Building a minibinder along a strand edge of Ap4A hydrolase

The edge of a β-strand poses a particular chemical problem. Its backbone amides and carbonyls need hydrogen bond partners in the right geometry, and a binder that supplies them must also fit its side chains against whatever lies alongside. At this site on an alphaproteobacterial diadenosine tetraphosphate (Ap4A) hydrolase, the neighbor was a helix bearing both greasy and polar groups. All structures and binding effects described here were computed, and none was measured in a laboratory.

Target sequence: MENNNCIFCNKEKLNIIYEDDIFYVIRDAYPVTTDHTLIILNEHNKTYFDLRDKDIIQLNNIIKFQKDSLIGKDNSITGFNIGINQGETAGQTVMHLHIHLIPRRKGDIDDPRGGVRGVIPSKQKY

Starting binder, 66 residues: MELLKKYKNVEVFLRKPDEDDEEIVNIALYKYKDPNDKDDYTVYMIGPIDRSEVTDEYIEKAVEKV

Folding the sequences together gives this model.
């Protein structure tokens, strides 16, 4: 079910760079790094844990397609963080499933060790 | 990817998502806002579908929708 108050349901106001029957893709308006990318489910009410196997396969194909496209335009990209905030306790603020694909480049922070462990900042380093 | 058709603002490519299964394909439509600016486009991805479904009529209908 679409929600007219949801920014991800209002596709007309977004600069969509990729679309298929399950997902669409935009650049994040508040990027963590240059070319921070969002892969957004077309359906409003499904969470990551509601996805069917075929949806997961499609998501994986989109991630790889976007990775190749990004590196093709900017070969300084040498890594990615890939993640999902599912639920308010994980920091989700727009309650419409979206997957973050965050390009990483040498030197974009001093010490990137730990990566996604940084969701709890005091636990990133170990 | 293999270029199948080229229109004024749309290029249509055939993709094989699985190198080991030649009968299953994607159709990628690259829609350009300005055909002289190859960096500003939207990709519309169709499939996977059977290669036999990819006819000239299928491609024309897909292009009309984008």
């Amino acid at each position: 079910m679409e929600n007219n108050n949801c920014i991800f349901c209002n596709k007309e106001k977004l600069n969509i760079i990729y679309e298929d029957d399950i997902f669409y893709v935009i650049r994040d308006a508040y990027p963590v790094t240059t070319d921070h990318t969002l892969i957004i489910l077309n359906e409003h009410n499904k969470t990551y844990f509601d996805l069917r196997d075929k949806d997961i396969i499609q998501l994986n194909n989109i991630i790889k397609f976007q990775k190749d496209s990004l590196i093709g335009k900017d070969n300084s990209i040498t890594g990615f963080n890939i993640g999902i905030n599912q639920g308010e306790t994980a920091g989700q603020t727009v309650m419409h499933l979206h997957i973050h694909l965050i390009p990483r480049r040498k030197g974009d922070i001093d010490d990137p060790r730990g990566g996604v462990r940084g969701v709890i900042p005091s636990k990133q380093k170990y | 990817m293999e270029l199948l058709k080229k229109y004024k603002n749309v290029e249509v490519f055939l993709r094989k998502p699985d190198e080991d299964d030649e009968e299953i394909v994607n159709i990628a439509l690259y829609k350009y806002k300005d055909p002289n600016d190859k960096d500003d486009y939207t990709v519309y991805m169709i499939g996977p579908i059977d290669r036999s479904e990819v006819t000239d009529e299928y491609i024309e209908k897909a292009v009309e929708k984008v």

The target's site comprised strand residues I17, Y18 and E19, flanking loop residues I16 and D20, and helical residues I57, Q58, N61, K64, F65 and D68. The binder's fourth strand paired with it, V43 making backbone hydrogen bonds to target I17 and E19, and M45 to E19. Both side chains rested against target Y18 and F65. Every change below was made in the binder and compared with the reference, meaning the best design up to that point.

Trial 1 made K33E/Y41Q. K33, in a loop, had grazed target N15, while Y41, on the fourth strand, had brushed target I17, S69 and K73. Predicted binding was reduced. E33 made no lasting contact, and Q41 kept only a faint touch on I17. These peripheral contacts may have been useful, though the charge reversal and the loss of the ring could not be judged separately.

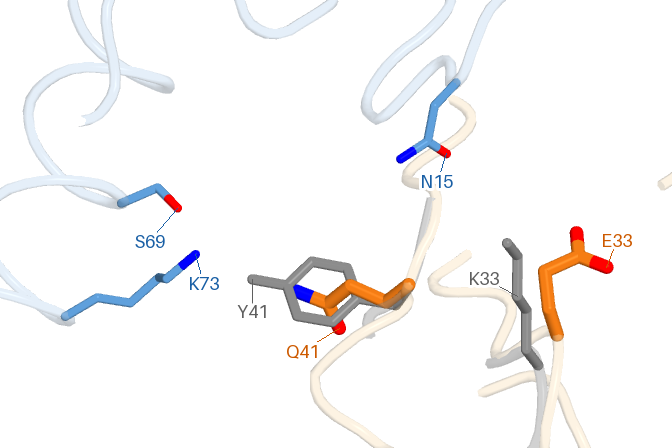
K33E/Y41Q near target N15, S69 and K73, with old side chains in gray, new ones in orange and target residues in blue. Here and below, any dashes link polar atoms that lie close in one sampled model; some don't hold up in repeat predictions, and the text doesn't count them.

Trial 2 tested R15W/I46T. R15, on the second strand, had lain against target F65, and loop residue I46 had no regular partner on the target. The modelled interface improved, and this design became the reference. W15 covered both N61 and F65 on the target helix, while binder P17 settled against N61 and binder Y30 against F65. T46 showed no persistent contact. A broad indole plausibly suited the exposed phenyl ring better than a flexible, charged arginine, although the gain belonged to the pair of changes.

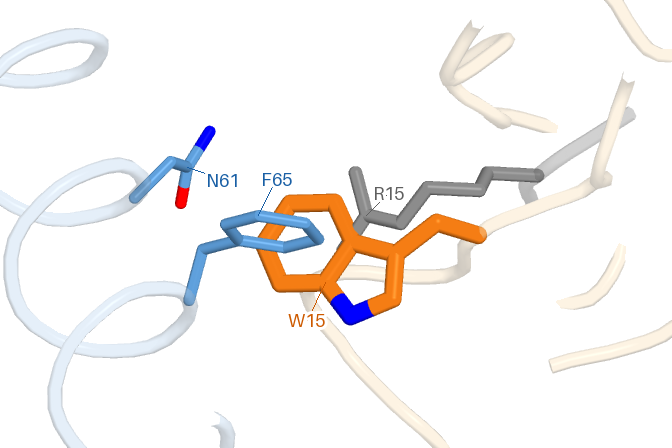
R15W beside target N61 and F65.

In trial 3, M1A/V43I/M45W altered the binder's first residue, which had skimmed target F65, and the strand-pairing residues that sat against target Y18 and F65. The modelled interface deteriorated sharply, and the binder could no longer be placed reliably. Enlarging both strand side chains may have crowded the aromatic rings and held the backbones apart.

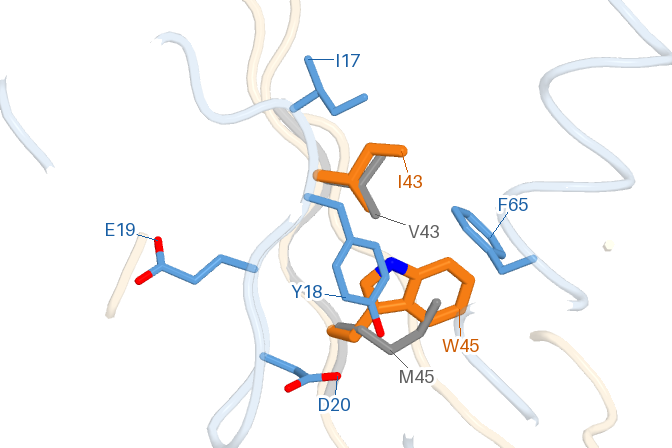
V43I and M45W, overlaid on the earlier design's pose, with target I17, Y18, E19, D20 and F65.

Trial 4 introduced N26V/Y41P. N26, on the third strand, had made no consistent target contact, and Y41 had lightly touched target I17 and S69. The result was reduced predicted binding. V26 grazed target N61 and P41 grazed I17. Binder M1, W15 and M45 gained contacts with the target helix, but T42 lost its packing against target I17 and M45 its backbone hydrogen bond to E19. Proline lacks an amide hydrogen and restricts the backbone, so it may have distorted the pairing strand.

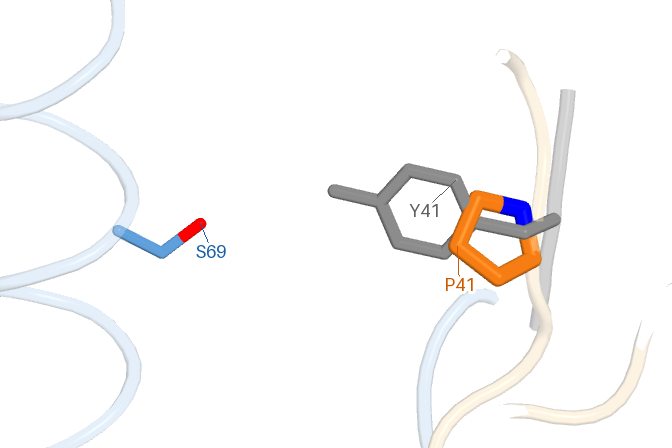
Y41P near target S69.

Y30I/Y44F/P48L followed in trial 5. Y30, on the third strand, had leaned on target F65, Y44 on the fourth had lain against E19, and loop residue P48 had just reached Q58. Predicted binding was greatly reduced, with no dependable bound arrangement. Losing the ring beside F65 was one possible cause, but the changes could not be disentangled.

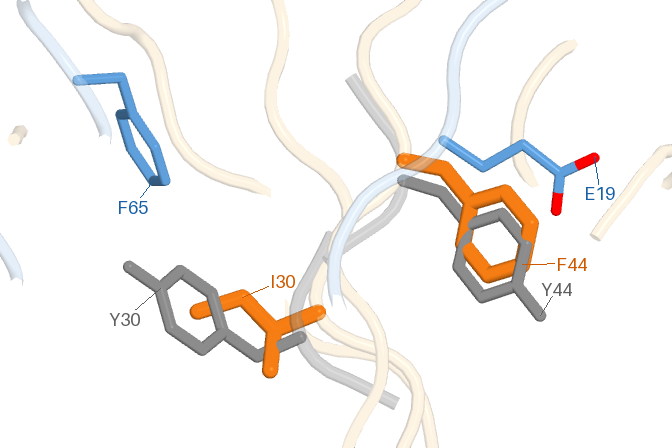
Y30I and Y44F with target E19 and F65.

Trial 6 combined T42I/P48E/I49L. T42 had rested on target I16 and I17 and hydrogen bonded to the I16 backbone. P48 had only skimmed target Q58, and its loop neighbor I49 had no stable contact. Predicted binding was improved, making this the new reference. I42 gave up the hydrogen bond but stayed against both isoleucines, a natural match for a nonpolar, β-branched side chain. E48 lay along target I57 and hydrogen bonded to N61, while L49 remained uninvolved. Binder M1 and A28 also closed onto target F65, and W15 onto K64. Glutamate probably helped by offering methylenes to I57 and a carboxylate to N61, though no change was tested alone.

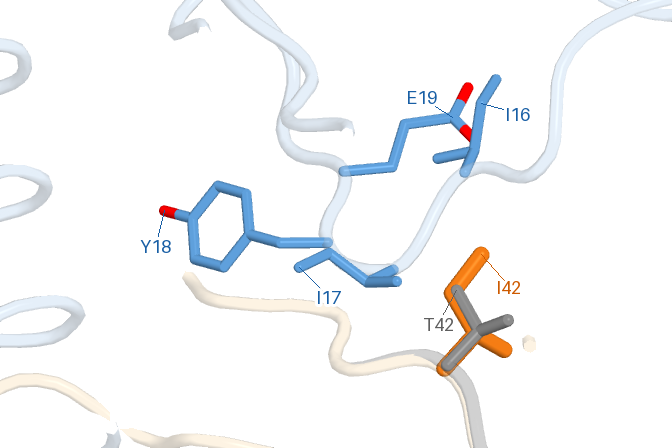
T42I against target I16, I17, Y18 and E19.

Trial 7 made E19P/E22D/K61E, at two loop positions and one in the binder's helix, none in regular contact with the target. Predicted binding was essentially unchanged, and the reference was kept. The new residues also stayed clear of the target, which probably explained why even a charge reversal mattered so little.

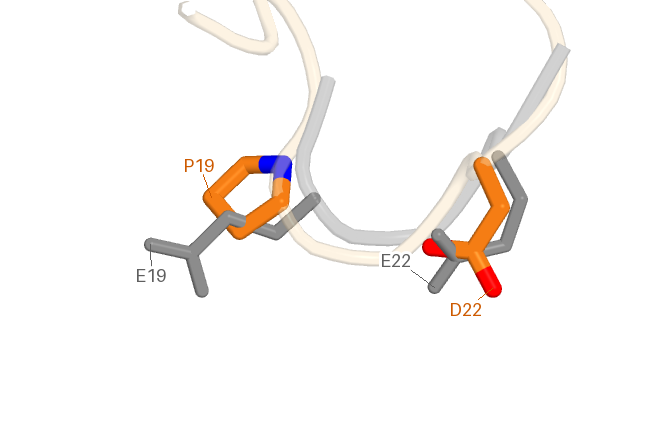
E19P and E22D in the binder, with no target residue near enough to draw.

Trial 8 turned to W15I/P17S. In the reference, W15 spanned target N61, K64 and F65 and hydrogen bonded to D68. Binder P17, in the following loop, rested on N61 and accepted a backbone hydrogen bond from K64. A large deterioration of the modelled interface followed, leaving the binder's position uncertain. Isoleucine offered neither the indole's flat face nor its NH donor, and serine may have loosened a loop that proline had held in shape.

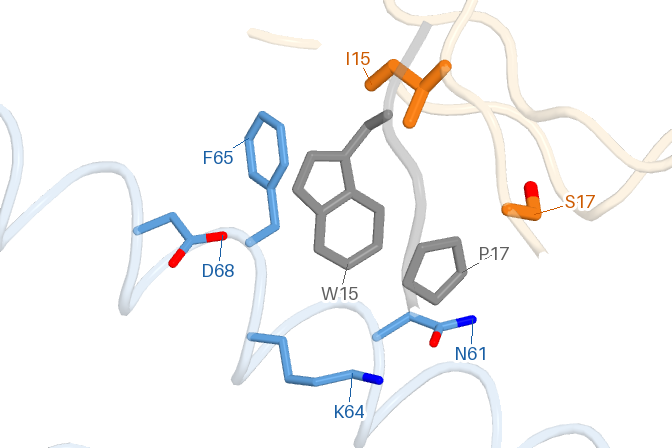
W15I/P17S beside target N61, K64, F65 and D68.

In trial 9, I42R/Y44A replaced the isoleucine lying on target I16 and I17 and the tyrosine lying on target E19. Predicted binding was much reduced. R42 touched I16 and E19 and formed a salt bridge with the latter, but it left I17, and A44 hardly reached E19. An exposed ion pair, competing with water, apparently could not repay the lost packing.

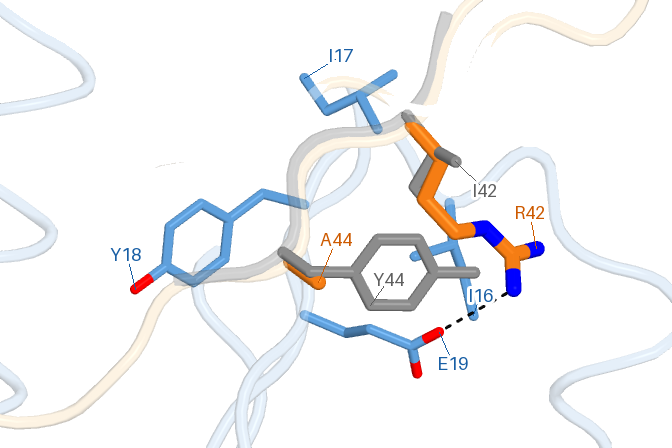
I42R/Y44A with target I16, I17, Y18 and E19.

Trial 10 tried Y30F/V43L/E48D, chemically modest substitutions for residues that met target F65, target Y18 and F65, and target I57 and N61, respectively. The modelled interface deteriorated markedly. F30 and L43 retained their predecessors' contacts, while D48 kept the bond to N61 but lost I57. Binder M45 picked up target I62 yet lost its backbone bond to E19, and I42 came away from target I16 and I17. Leucine's different branching may have shifted the strand, with the shorter acid adding to the cost.

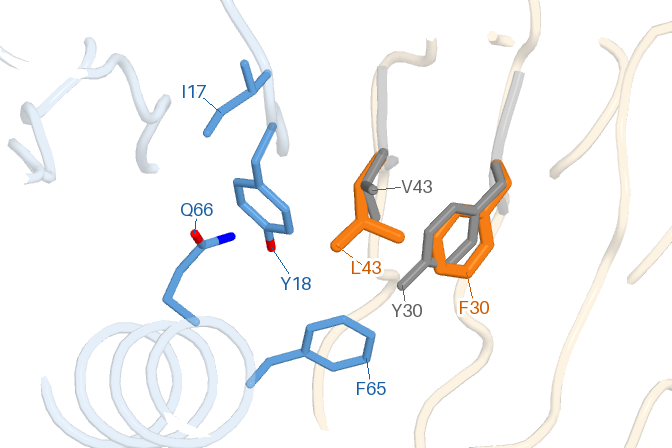
V43L and Y30F near target I17, Y18, F65 and Q66.

Trial 11 made A28V/M45L/E48D. A28, on the third strand, had touched target F65, M45 had met Y18 and F65 while pairing with E19, and E48 had spanned I57 and N61. Predicted binding was reduced by a wide margin. V28 still touched F65, but L45 met Y18 and N61, losing both F65 and the E19 backbone bond. D48 again held N61 without I57. Binder Y30 left F65, and I42 traded target I16 and I17 for Y18. Branched replacements seemed to have rearranged a closely fitted cluster.

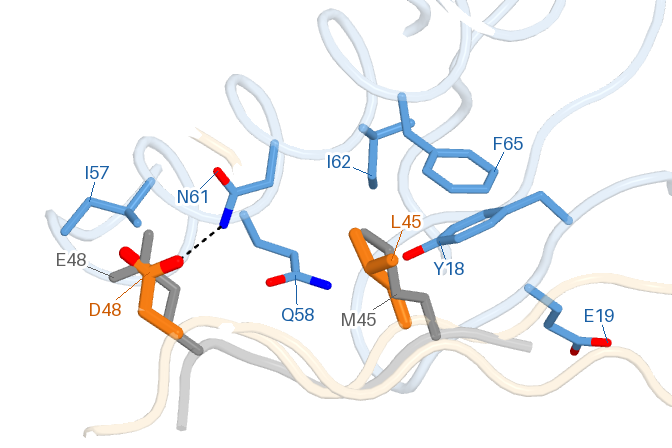
M45L and E48D among target Y18, E19, I57, Q58, N61, I62 and F65.

A28Y/I42M/V43L, in trial 12, changed the alanine beside target F65, the isoleucine on target I16 and I17, and the valine against target Y18 and F65. The modelled interface deteriorated severely, and no credible placement emerged. Tyrosine may have been too large for the alanine's space, and the strand also lost β-branched residues that favor an extended backbone.

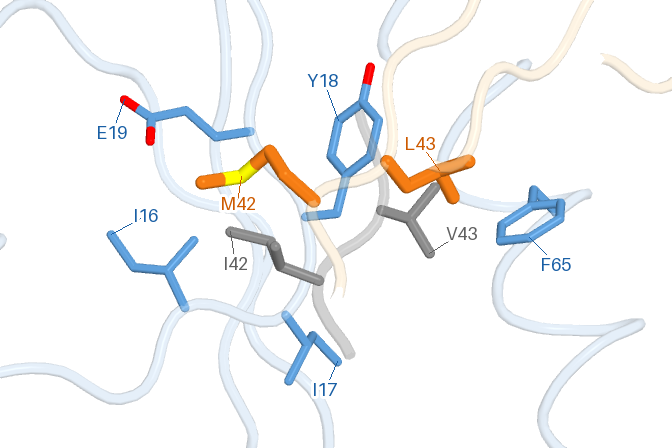
I42M and V43L with target I16, I17, Y18, E19 and F65.

Trial 13 paired M45F/E48D, replacing the methionine against target Y18 and F65 and the glutamate against target I57 and N61. Predicted binding was far weaker, and the complex had no well-defined geometry. Since D48 had appeared in complexes that could still be placed, the rigid ring at 45 was a reasonable suspect. It may not have fitted where flexible methionine did.

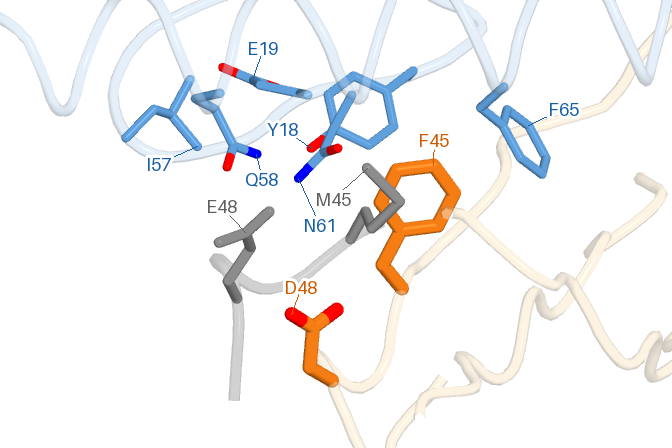
M45F/E48D near target Y18, E19, I57, Q58, N61 and F65.

Trial 14 introduced A28R/V43F at small residues that both touched target F65, with V43 also meeting Y18 and pairing with the target strand. Here predicted binding was heavily reduced, and the model could not settle on a bound position. Both replacements added considerable bulk, and arginine brought a charge to a nonpolar patch, so either could have obstructed the fit.

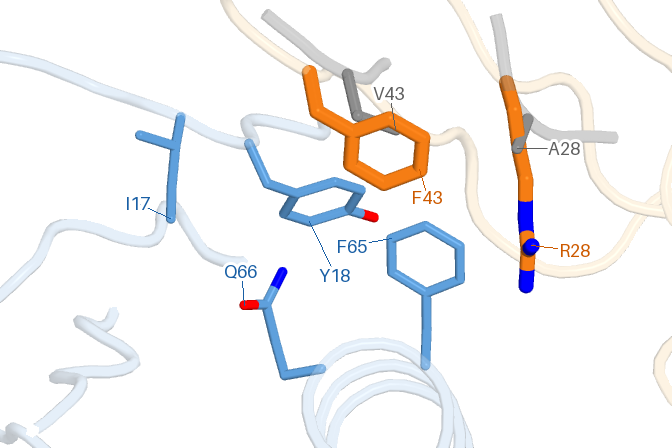
A28R/V43F beside target I17, Y18, F65 and Q66.

In trial 15, Y30V/E48T shortened the tyrosine on target F65 and the glutamate on target I57 and N61. The modelled interface deteriorated substantially. V30 no longer held any target contact, T48 merely brushed N61, and binder T46 lost a backbone hydrogen bond to target Q58 that was present in the reference. Both side chains appeared too short to reach across.

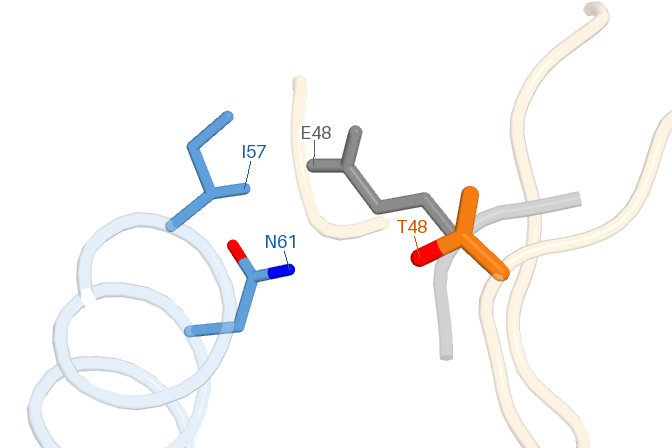
E48T near target I57 and N61.

Trial 16 tested A28G/E48A, removing the methyl that touched target F65 and trimming the glutamate that met target I57 and N61. Predicted binding was strongly reduced. Neither new residue maintained contact, binder M1 and Y30 slipped off F65, and T46 lost its bond to target Q58. Even the small methyl may have supported the cluster around F65, though the missing glutamate could also have loosened the interface.

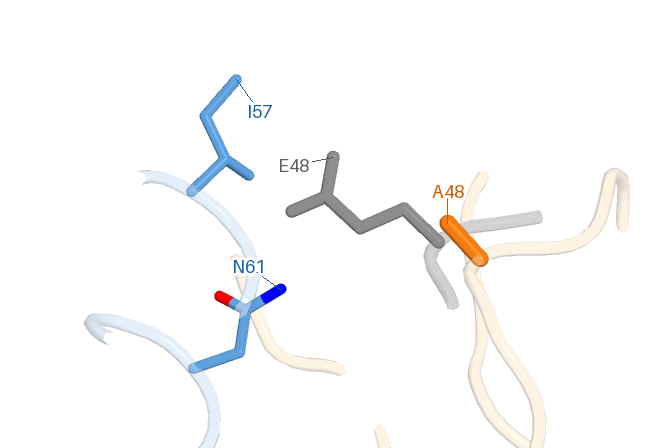
E48A near target I57 and N61.

Trial 17 brought together P17S/Y30F/V43L. Binder P17 had engaged target N61 and K64, Y30 had met F65, and V43 had lain against Y18 and F65. The modelled interface deteriorated drastically, with no trustworthy pose. F30 and L43 had still allowed a pose in trial 10, which cast suspicion on the loss of proline, although the designs also differed at 48.

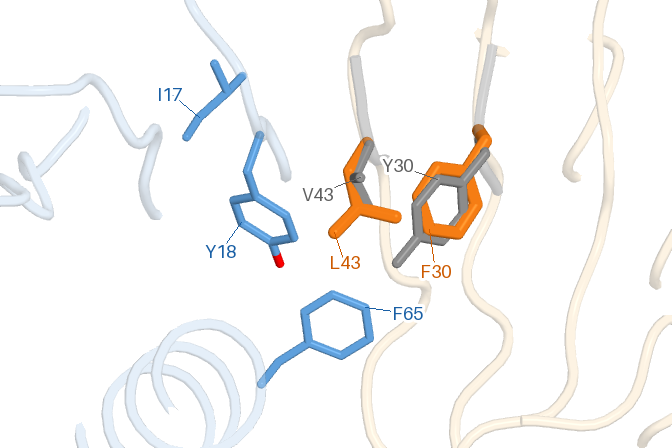
Y30F and V43L with target I17, Y18 and F65.

Trial 18 made M45E/G47P/E48A. M45 had sat against target Y18 and F65, loop residue G47 had grazed target Q58, and E48 had met I57 and N61. Predicted binding was steeply reduced, and the binder's placement was unresolved. Burying a carboxylate against aromatic rings would probably have been costly, and proline may have forced the loop out of shape as E48's contacts were removed.

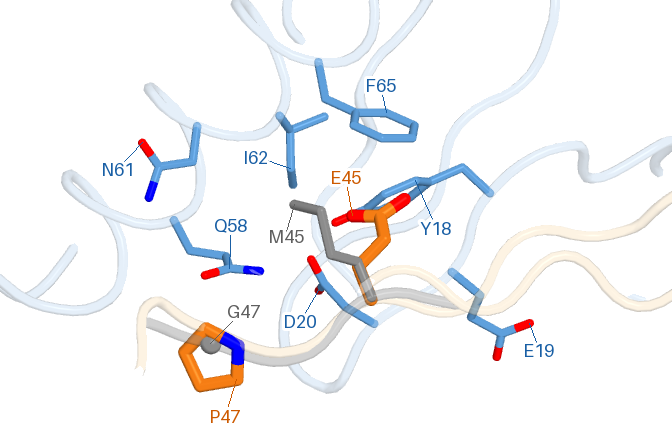
M45E and G47P, overlaid on the earlier design's pose, with target Y18, E19, D20, Q58, N61, I62 and F65.

The best design overall was the one from trial 6, carrying R15W/T42I/I46T/P48E/I49L. Its predicted binding was much improved over the start, and its interface was modelled with confidence.

Final binder: MELLKKYKNVEVFLWKPDEDDEEIVNIALYKYKDPNDKDDYIVYMTGELDRSEVTDEYIEKAVEKV

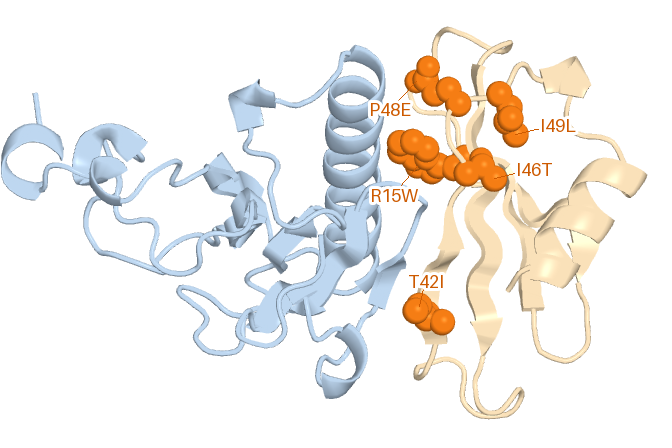
The final complex, with the target in pale blue, the binder in pale orange and side chains that differ from the start as orange spheres.

Because changes always came in groups, the preference at any single position remained an inference. The predictions favored a binder strand paired with target I17 and E19, with compact valine at 43 and flexible methionine at 45 against target Y18 and F65. On the strand's other face, they favored nonpolar I42 over target I16 and I17, and the ring of Y44 over E19.

Along the target helix, they favored surrounding F65 with binder M1, a small A28, an aromatic Y30 and a broad W15, which also covered N61 and K64 and bonded to D68. Binder P17 and the T46 backbone added contacts, and position 48 did best with glutamate, long enough to lie on target I57 while bonding to N61. The predictions argued against extra bulk or charge at 28, 43 and 45, reshaping even to leucine at 43 or 45, proline in the pairing strand, shortening the side chains that reached the helix, and exchanging close packing for an exposed salt bridge.